# Nanobody design against a Gemmatimonadota DUF4390 protein

The site on this DUF4390 domain-containing protein from Gemmatimonadota posed a problem of mixed chemistry. Its strands and loops intersperse nonpolar side chains with charged ones, so a binder had to cover greasy surface without leaving buried charges unpaired. All structures and binding changes described here were computed, and none was observed experimentally.

Target sequence: MRLAVLLGALLAGRLGGQERPALRVDLGGTDPPEALVSVRDLLSEQRFLQALESGFPLYVEYQVTLRRTGSWRDRTVGQPVVWEYVVLLDPVRERFTVETPDGTESLPDRGALRPRLAQVYRVPLDPGAPGEYYYAGEVTARTLSDQDVDETFAWLKGQSGRPGLLDRIARRVLVEVAPLPRLKLSARSAMFVWR

Starting nanobody (VHH): QVQLQESGGGLVQAGGSLRLSCAASGRIFRRSLVGWYRQAPGKERELVATISRLGRTLYADSVRGRFTIARDNAKNTVYLQMNSLNPEDTAVYYCNAFRFNPPGGKFDSYWGQGTQVTVSS

This is the structural model for those sequences.
């Protein structure tokens, strides 16, 4: 019974139109519950893949906040949690890389990239006090222009005397800067009570 | 050794303005959500504002419209412009740099020493 209802809901979401990127924020099984954060179908926005294949990096940034309900307004509890990664295509090796602050992941093709972009992240935040809470999530995905790289992401050009992947790519302007693909997604978890 | 350095606190009359600055090392600045928190006497530390690497901002409701957070990537510095100050804004203001390293990563959090802001009537 419960399994069939969950499958029906998932199928209805997929059958309701073309696949579109979506952010989910679910509650985990820990106590207090952690946020389980994922984005599905990010590459169904085909302009991201096209831009990657033309040598433009894809930037993805997550933000998760723990929110406490209140009579006037909800408020953010504790520090917002933010993390990011950058996706690049190496055109010589025809491999994707995912650059994080912890290092670089190399992926052989789109078939490996898609599940990596759909990875579930576990975000354990502590309410600290009794109350009613939920997690609010937001994802920003965007193709980086040459100006973004020069001003903010210069480290993608290599550091410590090593040329980066971007230095070896003859990037072509697919579109002018203003039409570079970008996407914002928002979601929230179910509410939970913490005692 | 100091990794975050705050400046700009002081005494100001109600209705006045102050600008706080937080200077960070380039390594911390590049990798972190940077922001301001405050703690009034007898109260818990609360979020004031944050700014991400690409300029996404988040404000506490109590300061929205009066305070502006901004970053200067060339100087590895984040500013908090505080306008229309009132006595309820009196607190020690702390700069914070925060990074979450999923999956299986750790939280990296760096705090400044704080700068006092006092708003007199």
């Amino acid at each position: 019974m419960r399994l069939a209802v969950l499958l029906g809901a998932l199928l209805a979401g997929r059958l309701g139109g073309q696949e579109r990127p979506a952010l989910r924020v679910d509650l985990g099984g820990t106590d207090p519950p952690e946020a389980l954060v994922s984005v599905r179908d990010l590459l169904s926005e085909q302009r991201f893949l096209q831009a990657l294949e033309s040598g433009f990096p894809l930037y993805v940034e997550y933000q998760v906040t723990l929110r406490r309900t209140g009579s006037w307004r909800d408020r953010t509890v504790g520090q917002p949690v933010v993390w990011e990664y950058v996706v690049l295509l190496d055109p010589v090796r025809e491999r994707f890389t995912v650059e994080t602050p912890d290092g670089t992941e190399s992926l052989p093709d789109r078939g490996a990239l898609r599940p990596r972009l759909a990875q579930v992240y576990r975000v354990p935040l502590d309410p600290g006090a009794p109350g009613e809470y939920y997690y609010a999530g937001e994802v920003t995905a965007r193709t980086l222009s040459d100006q973004d790289v020069d001003e903010t992401f210069a480290w993608l050009k290599g550091q410590s005397g090593r040329p980066g992947l971007l230095d070896r790519i003859a990037r072509r302007v697919l579109v002018e800067v203003a039409p570079l693909p970008r996407l914002k997604l928002s979601a929230r978890s179910a509410m939970f009570v913490w005692r | 050794q100091v990794q975050l350095q705050e400046s700009g606190g002081g005494l100001v009359q109600a209705g006045g303005s102050l600008r706080l600055s937080c200077a960070a090392s380039g390594r911390i600045f590049r990798r972190s959500l940077v922001g301001w928190y405050r703690q009034a006497p007898g109260k818990e530390r609360e979020l004031v504002a944050t700014i991400s690497r690409l300029g996404r901002t988040l404000y506490a409701d109590s300061v929205r419209g009066r305070f502006t957070i901004a970053r200067d990537n060339a100087k590895n510095t984040v500013y908090l412009q505080m306008n229309s100050l009132n006595p309820e804004d009196t607190a020690v203001y702390y700069c914070n740099a925060f990074r979450f390293n999923p999956p299986g990563g750790k939280f990296d959090s760096y705090w400044g020493q704080g700068t006092q802001v006092t708003v007199s009537s």

Numbering is sequential along each chain and follows no antibody scheme. Every mutation was made in the best nanobody so far, called the reference.

1. R30D reversed a charge in CDR1 of the starting nanobody, which had no reliable placement on the target and thus no assignable contacts. The predicted call was reduced binding. The variant could not be placed either, leaving the decline unexplained.

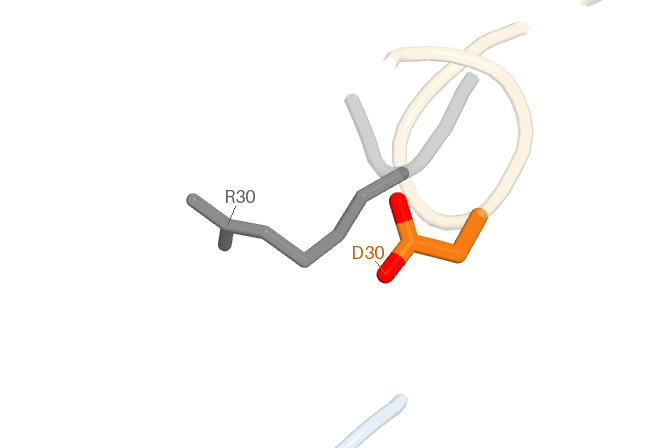
R30D with the old binder overlaid on the new pose, old side chain gray and new orange; target residues, blue in close-ups, are too distant to appear here. Dashes in these pictures mark polar contacts in a single prediction; only those that persist from model to model count as bonds in the text.

2. P103D/S109N changed two CDR3 residues, again with no known contacts. Applied to the reference, the pair strongly favored predicted binding and was carried forward. The nanobody now took a defined position, with N109 hydrogen-bonded to target Q79 and D103 lacking a steady partner. The new bond or the release of proline's backbone constraint may have helped, but neither mutation was tested alone.

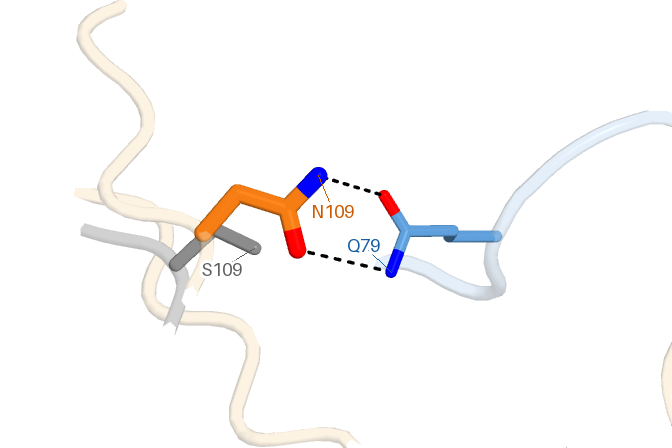
S109N with target Q79.

3. R99H/F100M replaced a CDR3 arginine that formed a salt bridge with target D102 and a phenylalanine resting on target V81, W83 and V123. The variant was predicted to be a far worse binder than the reference and was dropped. It had no dependable pose. Losing the positive charge, the aromatic ring or both could have been responsible.

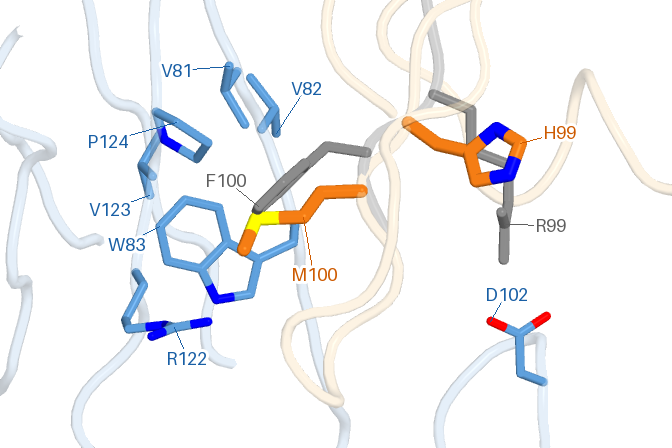
R99H/F100M with target V81, W83, D102 and V123.

4. P102R replaced a CDR3 proline nestled against target W83 and Y121. According to the prediction, this variant bound far worse than the reference, which was kept. No clear binding mode remained. A long, charged side chain probably substituted poorly for a compact ring that both contacted aromatics and restrained the loop.

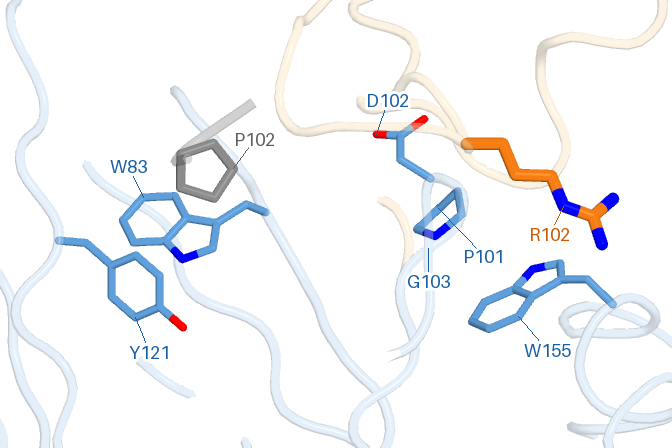
P102R overlaid on the earlier pose, with target W83, P101, D102 and Y121.

5. F100L/F107L removed two CDR3 rings, the first touching target V81, W83 and V123, the second target V81 and P124. Introduced together, the mutations severely compromised predicted affinity and were discarded. The nanobody's placement became uncertain. Since leucine is also nonpolar, ring size or flatness likely mattered at one or both positions.

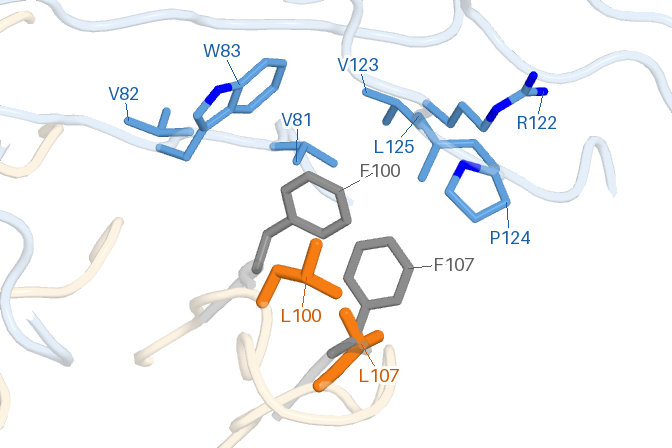
F100L/F107L overlaid on the earlier pose, with target V81, W83, V123 and P124.

6. F98I/N109H altered the CDR3 ring lying across target Q79, P80 and V81, and the amide bonded to that same Q79. This variant was modelled as a much weaker binder, so the reference stood. It could not be positioned reliably. Both mutations plausibly disturbed the hold on one short target segment, although their shares could not be separated.

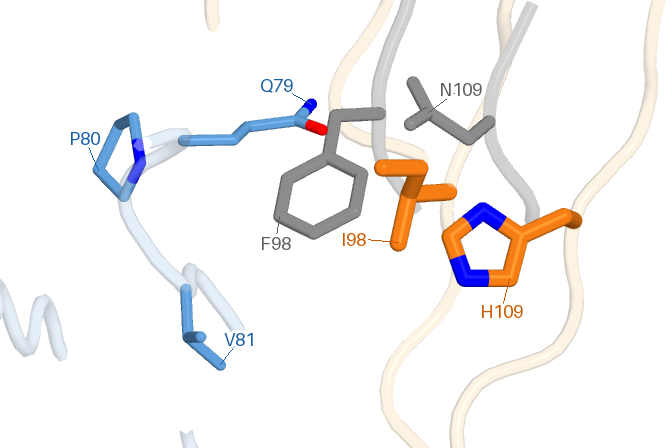
F98I/N109H with target Q79, P80 and V81.

7. L33F/R53F introduced rings into CDR1 and CDR2. Binder L33 had touched target P80 and V82, while binder R53 had paired with target E84 and leaned on target T152 and F153. The prediction called for sharply reduced binding, and the pair was dropped. With no trustworthy pose, crowding at position 33 and loss of the salt bridge both remained possible causes.

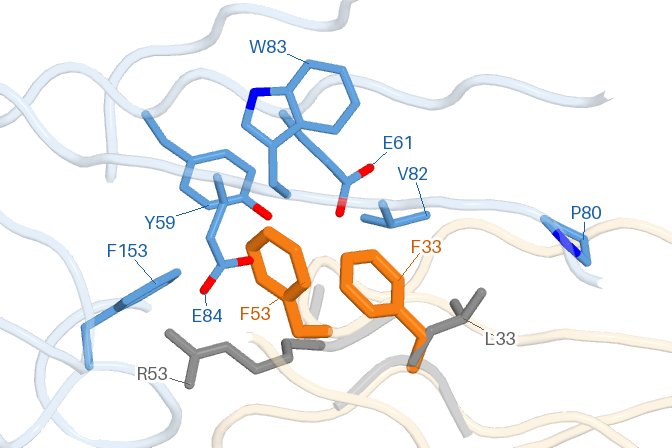
L33F/R53F overlaid on the earlier pose, with target P80, V82, E84 and F153.

8. S32N enlarged a CDR1 serine that had no consistent target contact. Applied to the reference, it favored predicted binding and was retained. N32 found no steady partner either, and binder F107 lost its contact with target P124, so the contacts did not explain the gain.

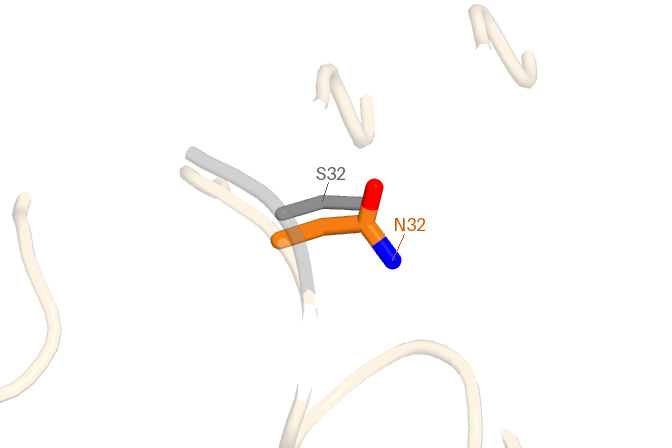
S32N, with no target residue near enough to draw.

9. F100Y/N101Y changed the CDR3 ring then covering target V81, W83, V123 and P124, and an asparagine hydrogen-bonded to target D102. The variant was predicted to be a better binder and became the reference. Y100 kept target V81 and W83 and hydrogen-bonded to the backbone of target R122, while Y101 lay against target P101 and D102. Binder R99 switched its salt bridge from target D102 to E84, and binder R31 lost its bridge to D102. The added hydrogen bond or broader aromatic packing may have supplied the gain.

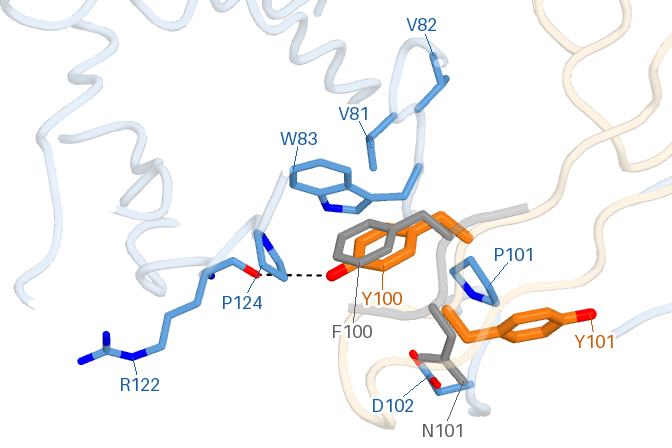
F100Y/N101Y with target V81, W83, P101, D102 and R122.

10. Y100V/P102I replaced the tyrosine contacting target V81, W83 and R122, and the proline touching target W83, P101 and Y121. In the nanobody, these mutations greatly compromised computed affinity and were not kept. No convincing pose emerged. Two β-branched residues may have distorted the loop, and valine could offer neither tyrosine's reach nor its hydroxyl.

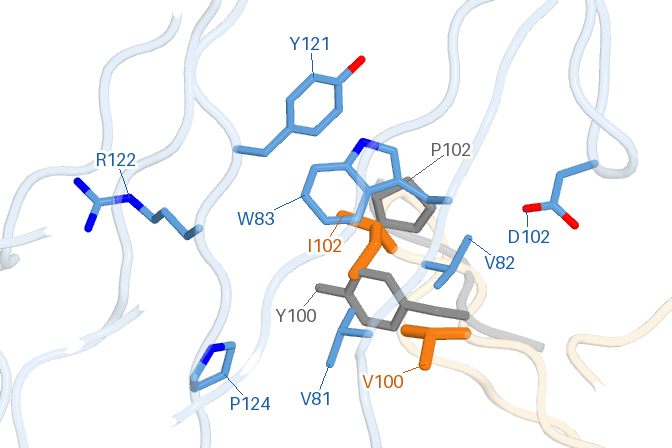
Y100V/P102I with target V81, W83, Y121 and R122.

11. L58I moved the branch point of a CDR2 side chain resting on target P80. The variant was a weaker binder in the prediction, so leucine stayed. I58 kept that contact and added target Q63, but binder P102 lost target P101, and binder G104 lost its backbone hydrogen bond to target D102. A small shift here may have loosened CDR3.

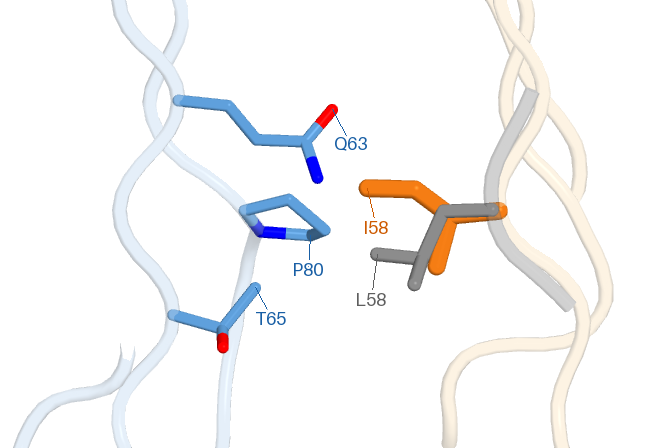
L58I with target Q63, T65 and P80.

12. R30Q neutralized a CDR1 arginine with no stable partner on the target. The predicted call was essentially unchanged binding, and the reference stood. Q30 only grazed target A154 and W155, and some CDR3 contacts with target P101 and D102 lapsed. The positive charge appeared dispensable here.

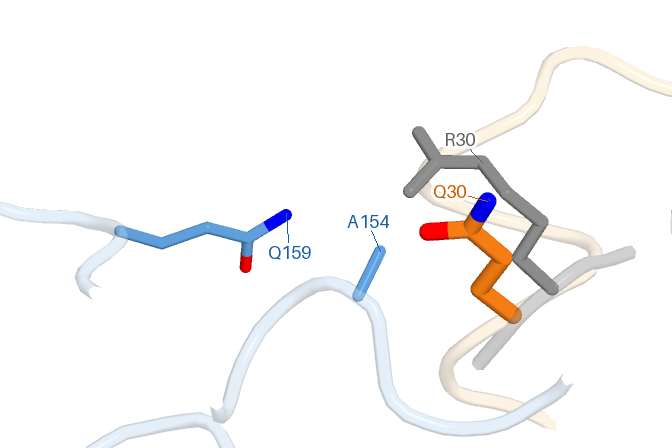
R30Q with target A154 and Q159.

13. R53A/L54F changed neighbors in CDR2. The arginine by now only brushed target E61, E84 and W155, while the leucine sat against target Y59 and E61. Applied to the reference, the pair was predicted to be roughly binding-neutral and was not adopted. A53 made little contact, whereas F54 spread over target Y59, R142, L144, D148, T152 and F153. Losses, including binder G104's bond to target D102, may have offset that wider packing.

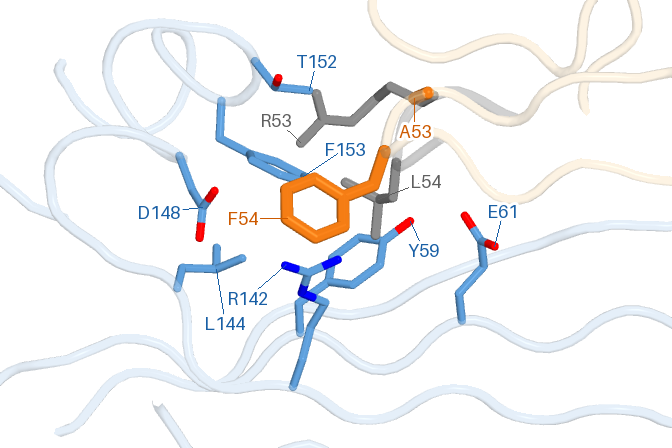
R53A/L54F with target Y59, E61, R142, L144 and F153.

14. R53K/Y101W replaced the same loosely engaged arginine and the tyrosine lying on target P101 and D102. The variant was expected to be about as good a binder as the reference, which stayed. K53 formed a salt bridge with target E84, and W101 contacted target W83, T100, P101 and Y121. However, binder R99 lost its bridge to target E84 and binder Y100 its bond to target R122, suggesting an even trade.

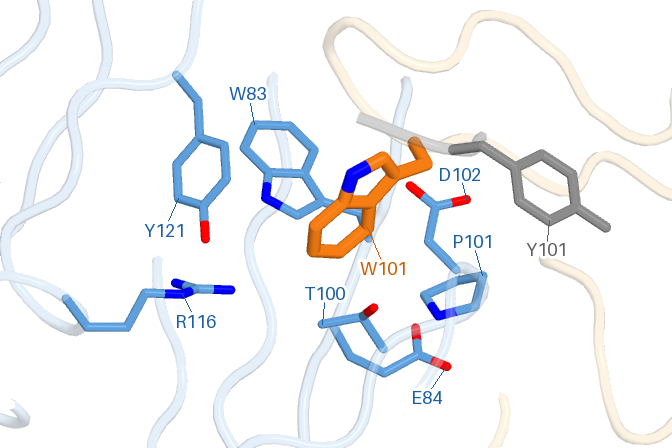
Y101W with target W83, T100, P101 and Y121.

15. L33F/Y101F enlarged the leucine touching target P80 and V82 and removed the hydroxyl from the ring on target P101 and D102. According to the prediction, the variant bound worse than the reference, and it was set aside. F33 reached target E61, V82, W83 and E84, but F101 only skimmed target D102, and binder R99 and G104 lost their polar links to target E84 and D102, respectively. Either the added bulk or the missing hydroxyl could have unsettled CDR3.

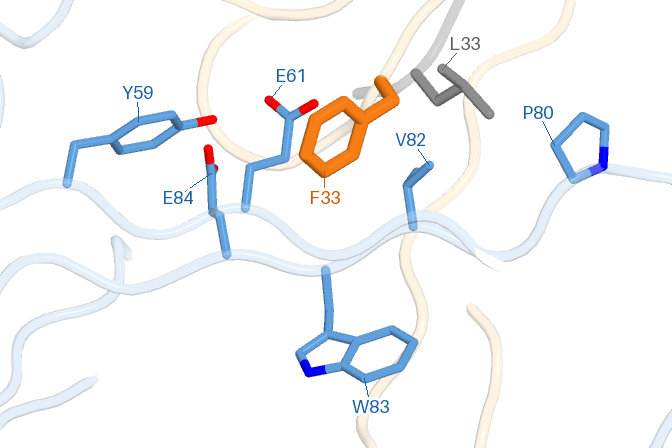
L33F with target E61, P80, V82, W83 and E84.

16. P102I, now alone, replaced the proline touching target W83, P101 and Y121. It greatly compromised predicted affinity and was rejected. I102 still met both aromatics, but binder Y100 lost target W83, binder Y101 lost target P101, and binder R99 swung from target E84 to D102. Together with P102R, this suggested that proline shaped the loop for its neighbors.

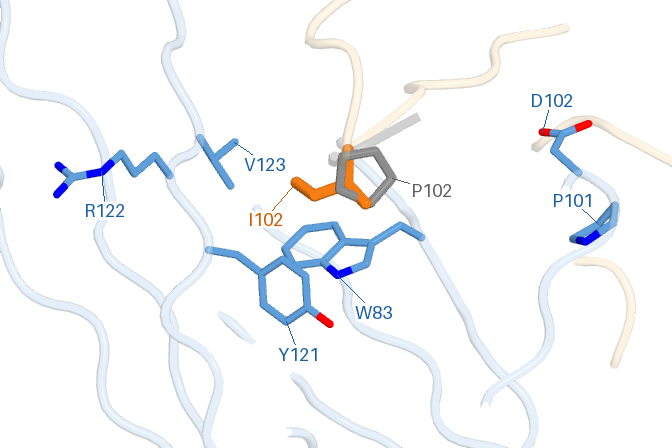
P102I with target W83, P101, D102 and Y121.

The best overall was design 9, carrying S32N/F100Y/N101Y/P103D/S109N. It had a confidently modelled interface and was predicted to bind far better than the start.

Final sequence: QVQLQESGGGLVQAGGSLRLSCAASGRIFRRNLVGWYRQAPGKERELVATISRLGRTLYADSVRGRFTIARDNAKNTVYLQMNSLNPEDTAVYYCNAFRYYPDGGKFDNYWGQGTQVTVSS

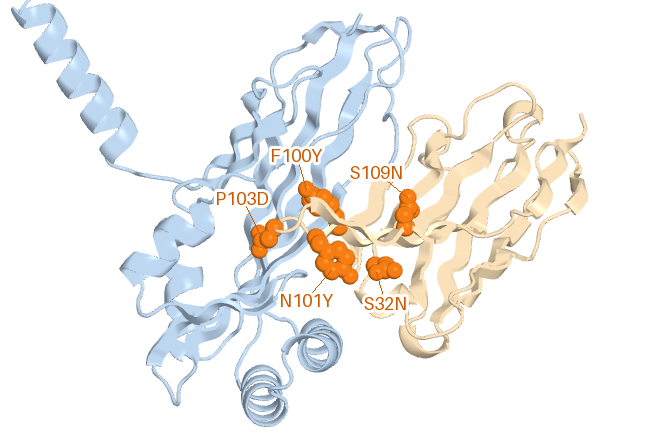
The final complex, target pale blue and binder pale orange, with side chains that differ from the start as orange spheres.

The predictions favored an interface carried by CDR3: an aromatic at binder position 100 against target V81 and W83, tyrosine or tryptophan at 101 beside target P101, and proline at 102 against target W83 and Y121. They also favored keeping binder F98 and N109 by target Q79, R99 near the target's acidic residues, and D103 despite nearby like charges on target D102 and E105, although each was varied only in a pair. Binder N32 helped without an evident contact.

Outside CDR3, the favored design placed leucines 33 and 58 on target P80, while binder R56, never varied, paired with target E61 and E138. Binder positions 30, 53 and 54 tolerated some substitutions without benefit. The predictions argued against replacing binder P102, against isoleucine at 58, and against the combinations that put a nonaromatic residue at 100 or phenylalanine at 33.